# Binding a ubiquitin-like domain: antibody changes, one trial at a time

The target is a ubiquitin-like domain-containing protein from Nepetoideae, a plant group within the mint family. The binder is an antibody Fv, a heavy and a light variable domain, each numbered sequentially along its own chain.

Target: MEGRATTSGKSRLDQPLQHKTVVAIKSQDGDTAYYRVEREKKIGVLLSIYCKGRNIKKSDVTFIHDGVRIQPTKTFIQLGIKDGDEIDAMVHQNGGGYLC
Starting design: VH: DVQLQESGPSLVKPSQTLSLTCSVTGDPDTVLVWSWIRKFPGNRLEYMGFVIYSGKTKYNPSLKSRISITRDTSKNQYYLDLNSVTTEDTATYYCANDNLNYWGQGTLVTVSA VL: DIVLTQSPATLSVTPGNSVSLSCRASQSVSRSLHWYQQKSHESPRLLIKYASVLESGIPSRFSGSGSGTDFTLSINSVETEDFGMYFCQQRSGFPFTFGGGTKLEIK

Modelled complex:
Amino acid sequence: MEGRATTSGKSRLDQPLQHKTVVAIKSQDGDTAYYRVEREKKIGVLLSIYCKGRNIKKSDVTFIHDGVRIQPTKTFIQLGIKDGDEIDAMVHQNGGGYLC
Amino acid sequence: DVQLQESGPSLVKPSQTLSLTCSVTGDPDTVLVWSWIRKFPGNRLEYMGFVIYSGKTKYNPSLKSRISITRDTSKNQYYLDLNSVTTEDTATYYCANDNLNYWGQGTLVTVSA
Amino acid sequence: DIVLTQSPATLSVTPGNSVSLSCRASQSVSRSLHWYQQKSHESPRLLIKYASVLESGIPSRFSGSGSGTDFTLSINSVETEDFGMYFCQQRSGFPFTFGGGTKLEIK
């Protein structure tokens, strides 16, 4: 019997390290991106990576966690972000389109 | 770098289950989403579904309850099961990590009596 | 399902000339439109992500533009290695769908 569809192999990868976690950024059109981040780092770094990969200006995006707008200077720990938590990205589309 | 390789039978009879394995090598810890895509004769591509690092899945409704995508993280392997196949399931099957742009080489599966 | 219509179905070009390939979506996909190249006997290769972002390792002669429903892949000064199939894909709405492809062939 092959080890198909089992949980027996969940070791280092599936156990969050004290300093790392996985977060998701969900766009309003349903596109979701997953990132493995260091919990003690400021979230603004992740938000910059997200925008750069999409060629979007950060000022044109609002990031929300648990209904609250994210302050980019906060760490993932300070925001209370847990493994697998989702961050909503709301892109503003006022006449000017996307710029990053 | 991440490398992917599909393996499994090249010939499956109608009504049987098509079962494929995607083996991942290189730097698998950076990969969080795994997909299965197929290409039919005539160059039509179909996104079949994905499994994320947590084991959660999402499947193309066109495949309904016929599809199952699973993983074994200890082996860095991802699996496709497609039940009750017909000749219309003949295609080249790819595993991919769409987020990181890595594709396997593809494996042709022919469904015929 | 979001339908992507690619045109033309076949595009013949002499190497050194430039081309543009079209992809139109049945509804807005915002900028979640991605371009792939597939040569004979090879797997698809991501060229452009999010309409206009060049993937690492892809030559700069490739570029993408568009937003919403109308998208263009441009290839400046086509090289012999560029011949093959080109597919667009949207990831705005699940299931993620592909266009029918454009075959780029030598004239």

Where does the starting design sit? Its heavy chain covers target Val22, Tyr34, Tyr35 and Arg36, mostly through Leu32, Val33, Ile52 and Tyr53. Its light chain works around target Asp29, Asp31, Arg54 and Tyr98 through Arg31, Tyr50, Val53 and Ser92. The structures are computer models, and the direction of each binding change is likewise a computed prediction that no measurement has confirmed.

Each trial modifies the baseline, the best design so far.

## Trial 1: heavy Asp29→Tyr / light Ser52→Glu

Q: Heavy Asp29 lies close to target Arg36 with only slight contact, and light Ser52 is similarly placed near target Asn55. What happens with heavy Asp29→Tyr / light Ser52→Glu?

A: The pair is predicted to be strongly harmful, so the baseline stays. The model offers no reliable placement for either new side chain. Tyr is much bulkier than Asp and may fit poorly beside Arg36, but the two changes are not separated.

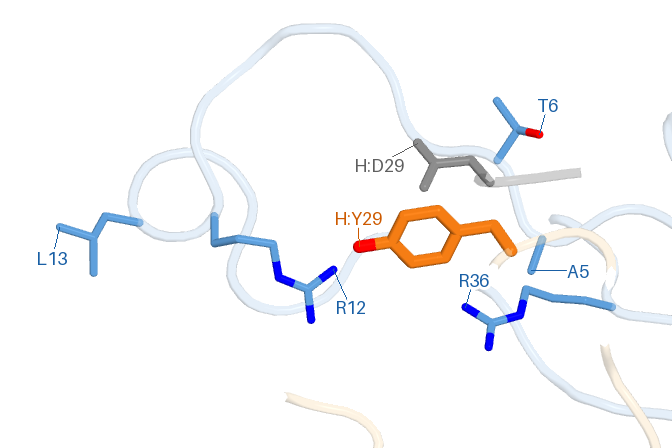
Heavy Asp29→Tyr near target Arg12, Leu13 and Arg36, with the old side chain gray, the new one orange and target residues blue. Dashes in these pictures mark polar contacts in a single prediction; some don't hold up in repeat predictions, and the text doesn't count them.

## Trial 2: heavy Val33→Ile / heavy Tyr53→Ile / light Tyr50→Trp / light Gly93→Lys

Q: Heavy Val33 rests on target Tyr34, and heavy Tyr53 on target Val22. Light Tyr50 hydrogen-bonds to target Asp31 and Arg54, while light Gly93 just grazes target Asp29. Do heavy Val33→Ile / heavy Tyr53→Ile / light Tyr50→Trp / light Gly93→Lys improve matters?

A: By the score, the combination is far inferior, and the baseline is kept. None of the four has a trustworthy modelled position. One plausible cost is the loss of the Tyr50 hydroxyl, which Trp lacks, from a polar spot. A Lys near the acidic Asp29 sounds attractive, yet it does not rescue the set.

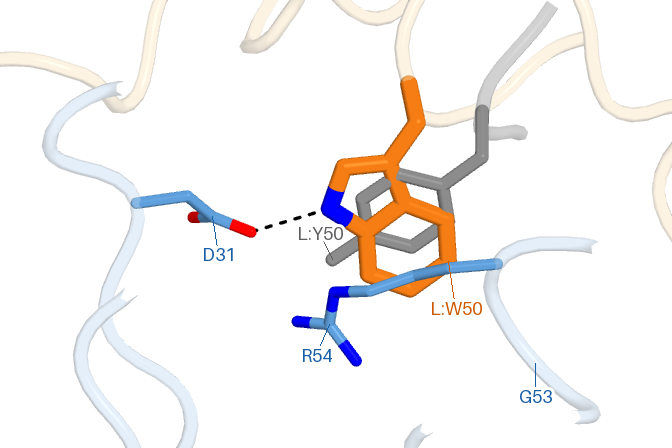
Light Tyr50→Trp near target Asp31, Gly53 and Arg54.

## Trial 3: heavy Asp29→Tyr / heavy Asn99→Ser

Q: Heavy Asp29→Tyr returns, now with heavy Asn99→Ser. Asp29 still only brushes target Arg36, and Asn99 has no lasting contact with the target. Does the new company matter?

A: The predicted effect is again strongly negative, and the baseline is unchanged. Neither new residue is placed with confidence. Tyr29 has now appeared in two poor combinations, which fits the idea that its bulk is unwelcome, though it has never been tried alone.

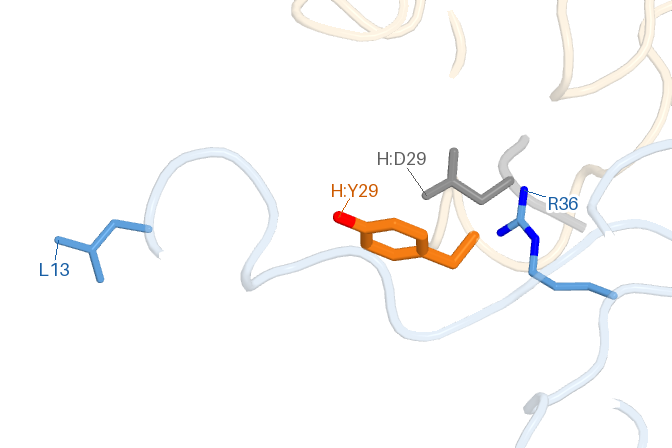
Heavy Asp29→Tyr near target Leu13 and Arg36.

## Trial 4: heavy Asp29→Ile / heavy Ser54→Asn

Q: What if position 29 becomes greasy rather than aromatic? The changes are heavy Asp29→Ile / heavy Ser54→Asn; Asp29 touches target Arg36 lightly, and Ser54 touches nothing on the target consistently.

A: This pair is predicted to be harmless, about level with the baseline, which stays in place. Ile29 lies against target Leu17, a sensible greasy pairing, and its backbone hydrogen-bonds to target Arg36. Asn54 remains without steady contact. The binder also shifts, and the contacts do not show why these gains bring no advantage.

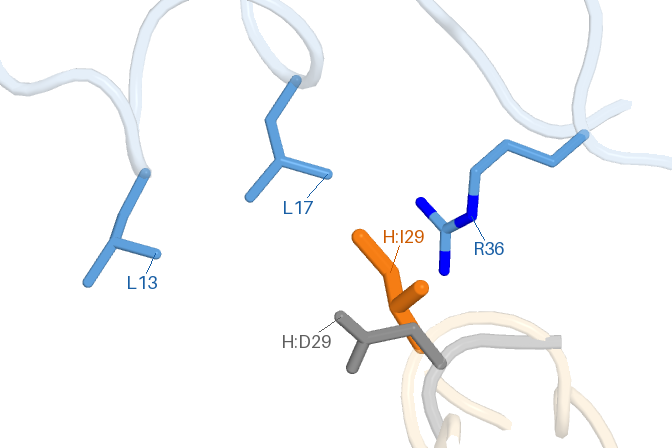
Heavy Asp29→Ile near target Leu13, Leu17 and Arg36.

## Trial 5: heavy Leu32→Ala / heavy Tyr53→Phe / light Arg31→Asn / light Ser32→Asn

Q: Heavy Leu32 covers target Val22, Tyr34, Tyr35 and Arg36, and heavy Tyr53 sits on Val22. Light Arg31 hydrogen-bonds to the backbone of target Arg54 and lies against target Tyr98; light Ser32 skims target Asp29 and Asp31. Can the interface absorb heavy Leu32→Ala / heavy Tyr53→Phe / light Arg31→Asn / light Ser32→Asn?

A: The set is computed to be highly unfavorable, so the baseline holds. No dependable pose emerges for the new residues. Ala is much smaller than Leu and probably leaves part of the greasy patch uncovered, but four changes share the blame.

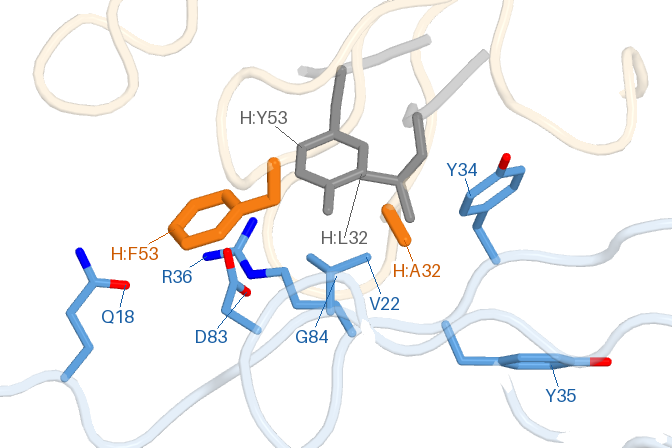
Heavy Leu32→Ala and heavy Tyr53→Phe near target Val22, Tyr34, Tyr35 and Arg36.

## Trial 6: light Arg31→Ser / light Ser52→Gln

Q: Light Arg31 again has its bond to the backbone of target Arg54 and its contact with target Tyr98, while light Ser52 grazes target Asn55. How costly is light Arg31→Ser / light Ser52→Gln?

A: Hardly at all: the result is expected to bind about as well as the baseline, which is retained. Ser31 loses steady contact with the target, Gln52 still only grazes Asn55, and the binder shifts. The listed contacts do not explain why losing Arg31's interactions costs so little here.

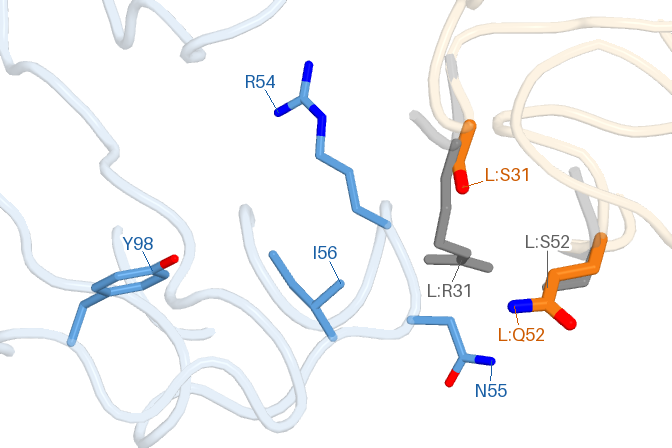
Light Arg31→Ser and light Ser52→Gln near target Arg54, Asn55 and Tyr98.

## Trial 7: heavy Asp29→Glu / light Arg91→Ser

Q: Heavy Asp29→Glu keeps the negative charge near target Arg36. Light Arg91→Ser removes a positive charge that lies only lightly against target Asp31. Is that a good exchange?

A: The pair is superior by the score, and by a large margin; both changes enter the baseline. Glu29 still just brushes Arg36, but Ser91 now hydrogen-bonds to Asp31. As the pose shifts, light Ser32 gains a hydrogen bond to target Asp29 and contact with Asp31. A small polar residue at 91 may let the light chain settle more closely here, although Glu29's share is unknown.

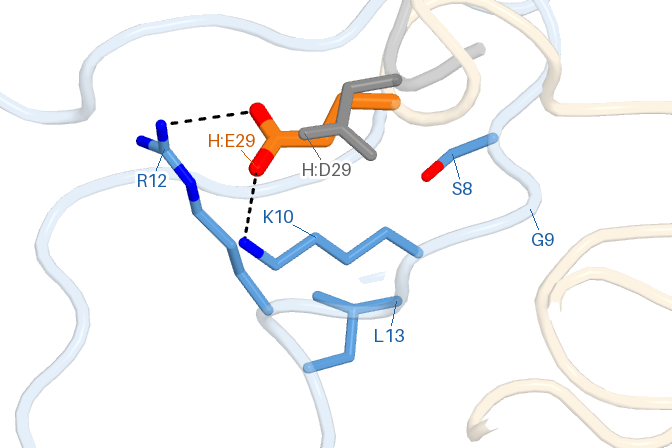
Heavy Asp29→Glu near target Lys10, Arg12 and Leu13.

## Trial 8: heavy Val31→Ile / heavy Ile52→Glu / light Val53→Thr / light Ser91→Gln

Q: Heavy Val31 has no steady target contact, and heavy Ile52 rests on target Tyr34. Light Val53 lies along target Gly53, Arg54 and Asn55, and light Ser91 bonds to target Asp31. What follows from heavy Val31→Ile / heavy Ile52→Glu / light Val53→Thr / light Ser91→Gln?

A: A much weaker binder is expected, and the baseline stands. The model cannot place the replacements convincingly. Glu52 puts a charge where a greasy side chain met an aromatic ring, a likely but unisolated source of trouble.

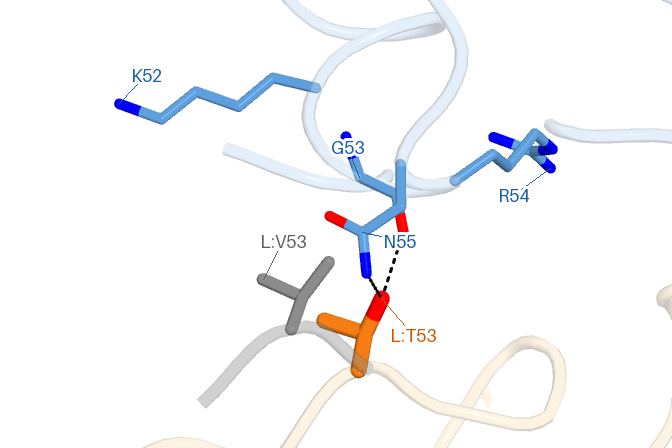
Light Val53→Thr near target Gly53, Arg54 and Asn55.

## Trial 9: heavy Val31→His / heavy Trp34→Phe / light Arg31→Thr / light Ser91→Thr

Q: Heavy Val31 and heavy Trp34 make no steady target contact. Light Arg31 hydrogen-bonds to the backbone of target Arg54, and light Ser91 to target Asp31. Are heavy Val31→His / heavy Trp34→Phe / light Arg31→Thr / light Ser91→Thr tolerated?

A: The predicted effect is severely negative, leaving the baseline as it was. The new side chains lack a believable placement. Thr91 keeps a hydroxyl but is bulkier than Ser, so crowding near Asp31 is possible; the other three changes could matter as much.

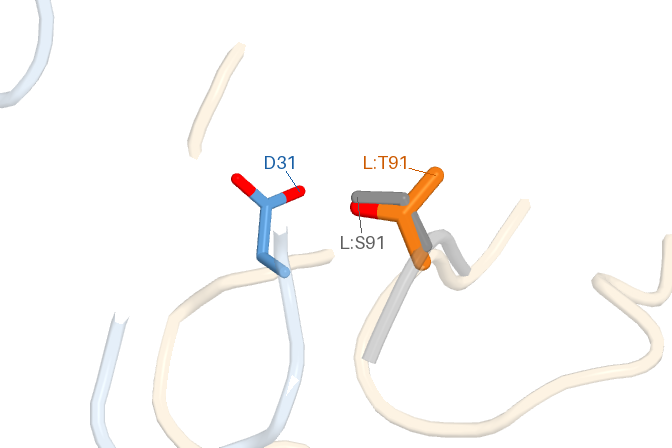
Light Ser91→Thr, laid onto the earlier design's pose, near target Asp31.

## Trial 10: light Ser30→Gly / light Ser52→Asn

Q: Light Ser30 sits against target Asp29, and light Ser52 hydrogen-bonds to target Asn55. What do light Ser30→Gly / light Ser52→Asn do?

A: They are predicted to be plainly helpful together, and both join the baseline. The direct contacts look thinner: Gly30 barely meets Asp29, and Asn52 only skims target Arg54 and Asn55. Yet the backbones of light Arg31 and Ser32 gain hydrogen bonds to Asp29, while light Ser92 loses contact there. Gly has no side chain, which may leave room for its neighbors, though the pair is not separated.

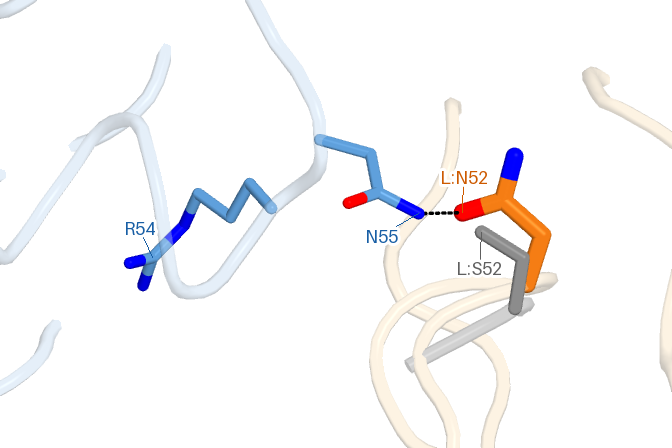
Light Ser52→Asn near target Arg54 and Asn55.

## Trial 11: heavy Val31→Ala / light Ser92→Asn

Q: Heavy Val31 has no steady contact with the target. In the current model, light Ser92 hydrogen-bonds to the backbone of target Asp29. Is heavy Val31→Ala / light Ser92→Asn a mild pair?

A: Not by the prediction, which is strongly unfavorable; the baseline remains. Neither residue has a secure modelled position. Asn is larger than Ser and may crowd this spot, but Ala31 cannot be excluded as a cause.

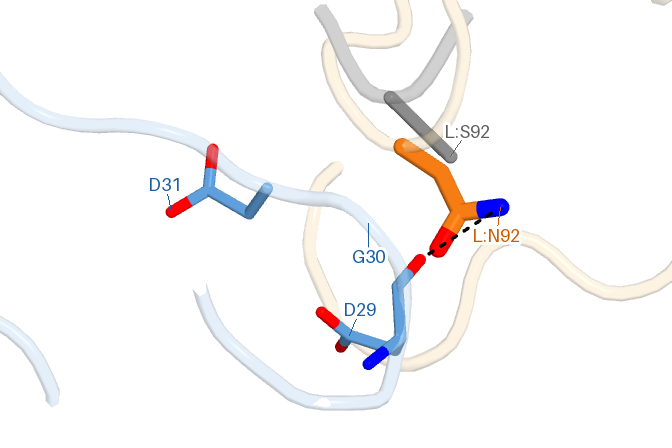
Light Ser92→Asn near target Asp29, Gly30 and Asp31.

## Trial 12: heavy Thr30→Asp / heavy Ile52→Leu / heavy Tyr53→Trp / heavy Ser54→Asn

Q: Heavy Thr30 touches target Thr6, and heavy Ile52 rests on target Tyr34. Heavy Tyr53 contacts target Val22 and Asp83, with hydrogen bonds to Asp83 and the backbone of target Gly84. Heavy Ser54 has no steady contact. What do heavy Thr30→Asp / heavy Ile52→Leu / heavy Tyr53→Trp / heavy Ser54→Asn achieve?

A: The group is expected to be a plainly stronger binder, and all four changes are carried forward. Leu52 stays on Tyr34. Trp53 spreads over Val22, Tyr34, Asp83 and Gly84 and keeps a bond to Asp83. Asp30 and Asn54 have no steady contact, and the pose shifts. Trp's larger aromatic surface is a reasonable explanation, not an isolated one.

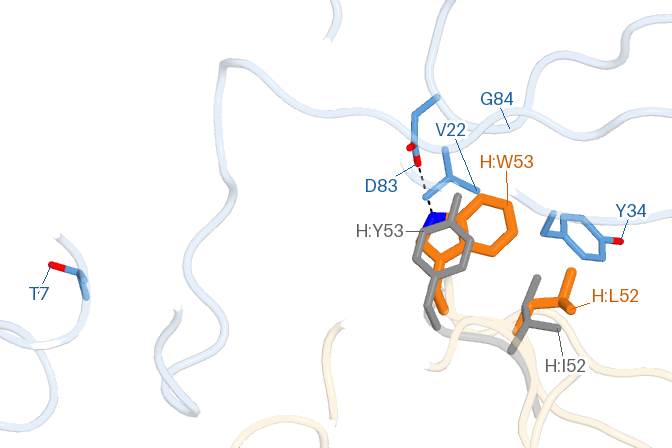
Heavy Tyr53→Trp and heavy Ile52→Leu near target Val22, Tyr34, Asp83 and Gly84.

## Trial 13: heavy Glu29→Gln / light Ser32→Asn / light His34→Arg / light Ser92→His

Q: Heavy Glu29 now lies against target Lys10, and its backbone bonds to target Arg36. Light Ser32 bonds to target Asp29 through both backbone and side chain and touches target Asp31, which light His34 grazes. Light Ser92 bonds to the Asp29 backbone. What becomes of heavy Glu29→Gln / light Ser32→Asn / light His34→Arg / light Ser92→His?

A: The combination is far inferior by the score, so the baseline is kept. Gln29 loses Lys10 but keeps the Arg36 bond. Asn32 and His92 still bond to Asp29, whereas Arg34 makes no steady contact. In the shifted pose, light Arg31 loses its backbone bond to Asp29, and light Tyr50 loses Asp31. Bulkier residues may disturb this acidic corner, though no single change can be blamed.

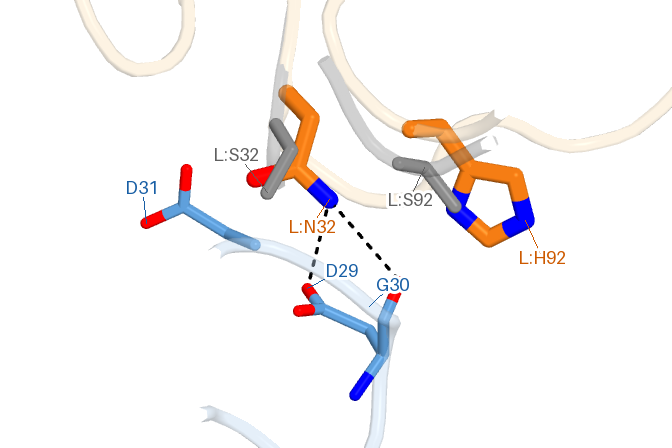
Light Ser32→Asn and light Ser92→His near target Asp29, Gly30 and Asp31.

## Trial 14: heavy Glu29→Gly / light Ser32→Asn

Q: Heavy Glu29 has its contact with target Lys10 and backbone bond to target Arg36; light Ser32 has its bonds to target Asp29 and contact with Asp31. Does heavy Glu29→Gly / light Ser32→Asn preserve enough?

A: The pair is computed to be plainly unfavorable, and the baseline does not move. Gly29 has no steady target contact. Asn32 keeps a bond to Asp29 and its contact with Asp31, but its backbone bond disappears, as does that of light Arg31. Gly cannot offer Glu's negative charge to Lys10, which may contribute.

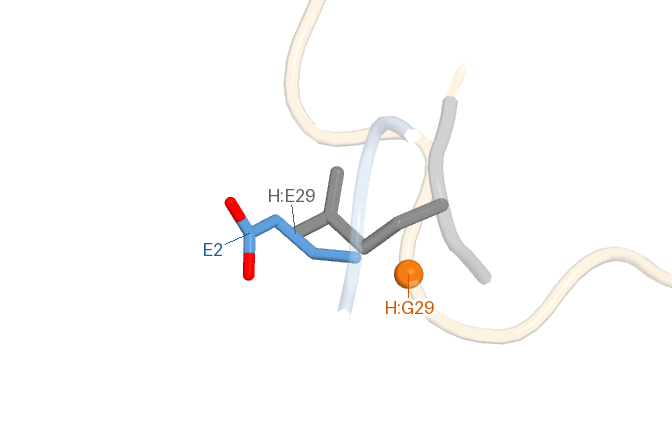
Heavy Glu29→Gly, with the old binder laid onto the new pose, near target Glu2.

## Trial 15: light Arg31→Asn / light Ser32→Asn

Q: Light Arg31 now bonds to target Asp29 through its backbone and to the target Arg54 backbone through its side chain, while also touching target Tyr98. Light Ser32 keeps its bonds to Asp29 and contact with Asp31. What if both become Asn, as light Arg31→Asn / light Ser32→Asn?

A: A clearly weaker binder is expected, so the baseline stays. Asn31 only grazes target Asp29, Arg54 and Ile56. Asn32 retains a bond to Asp29 and contact with Asp31 but loses its backbone bond. Asn is shorter than Arg, which may explain the thinner contacts at 31.

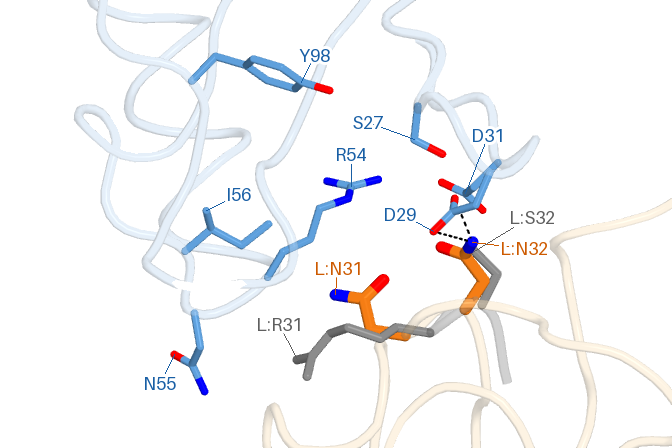
Light Ser32→Asn and light Arg31→Asn near target Asp29, Asp31, Arg54 and Tyr98.

## Trial 16: light Val29→Asp / light Tyr50→Gly / light Asn52→Arg / light Ser91→Gly

Q: Light Val29 grazes target Asp29. Light Tyr50 contacts and hydrogen-bonds to target Asp31 and Arg54, light Asn52 bonds to target Asn55, and light Ser91 bonds to Asp31. What do light Val29→Asp / light Tyr50→Gly / light Asn52→Arg / light Ser91→Gly leave behind?

A: Very little, and the set is predicted to be severely harmful; the baseline survives. Gly50 and Arg52 have no steady target contact, while Asp29 and Gly91 on the light chain barely reach the target. Light Val53 loses target Gly53, and light Ser92 loses its bond to the target Asp29 backbone. Gly lacks the side chains that made the polar contacts at 50 and 91, a likely part of the loss.

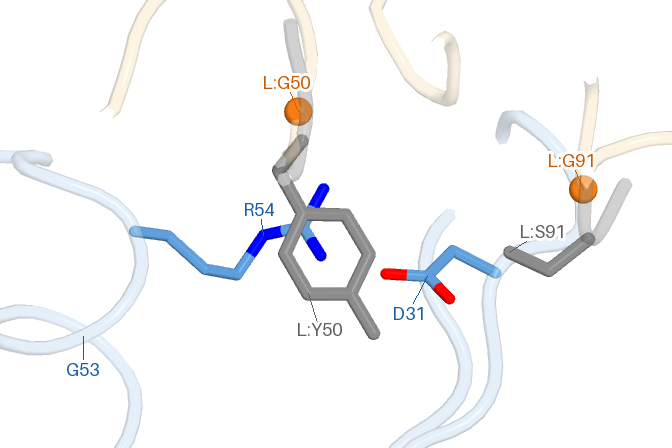
Light Tyr50→Gly and light Ser91→Gly near target Asp31, Gly53 and Arg54.

## The best design and its lessons

The overall best is the design from trial 12, predicted to be far superior to the start.

Final design: VH: DVQLQESGPSLVKPSQTLSLTCSVTGDPEDVLVWSWIRKFPGNRLEYMGFVLWNGKTKYNPSLKSRISITRDTSKNQYYLDLNSVTTEDTATYYCANDNLNYWGQGTLVTVSA VL: DIVLTQSPATLSVTPGNSVSLSCRASQSVGRSLHWYQQKSHESPRLLIKYANVLESGIPSRFSGSGSGTDFTLSINSVETEDFGMYFCQQSSGFPFTFGGGTKLEIK

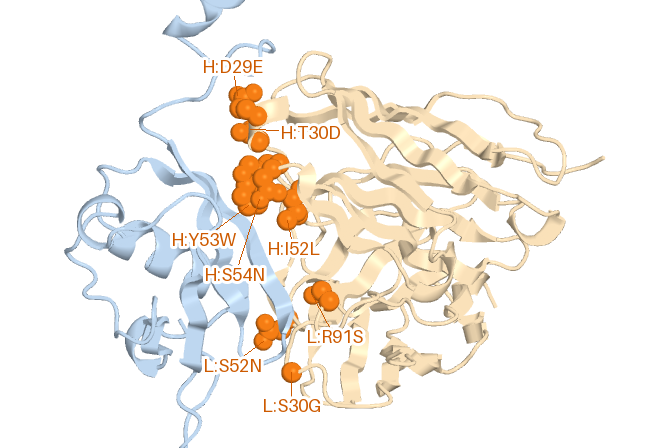
The whole final complex, with the target pale blue, the binder pale orange and side chains that differ from the start as orange spheres.

What does this target want from a binder? On the heavy chain, the predictions favor greasy side chains at 32, 33 and 52 over target Val22 and Tyr34, and a broad aromatic at 53 that also reaches Asp83. Shrinking Leu32 or charging position 52 appears only in poor combinations. At 29, an acid suits nearby Lys10 and Arg36; Ile was neutral in the starting design, while Tyr, Gln and Gly appear only in losing sets.

On the light chain, the predictions favor small, hydroxyl-bearing Ser at 32, 91 and 92 around target Asp29 and Asp31. Larger replacements there always accompany losses, though never alone. Tyr50 supplies polar contacts to Asp31 and Arg54, Asn52 pairs with Asn55, and Val53 offers a modest greasy surface. Arg31 is less certain: Ser was tolerated early, but later replacements came in weaker combinations.

The predictions therefore advise against bulk or lost polar contacts in the acidic corner, and against charge or lost surface on the greasy patch. Because most changes traveled together, these are patterns to test, not settled rules.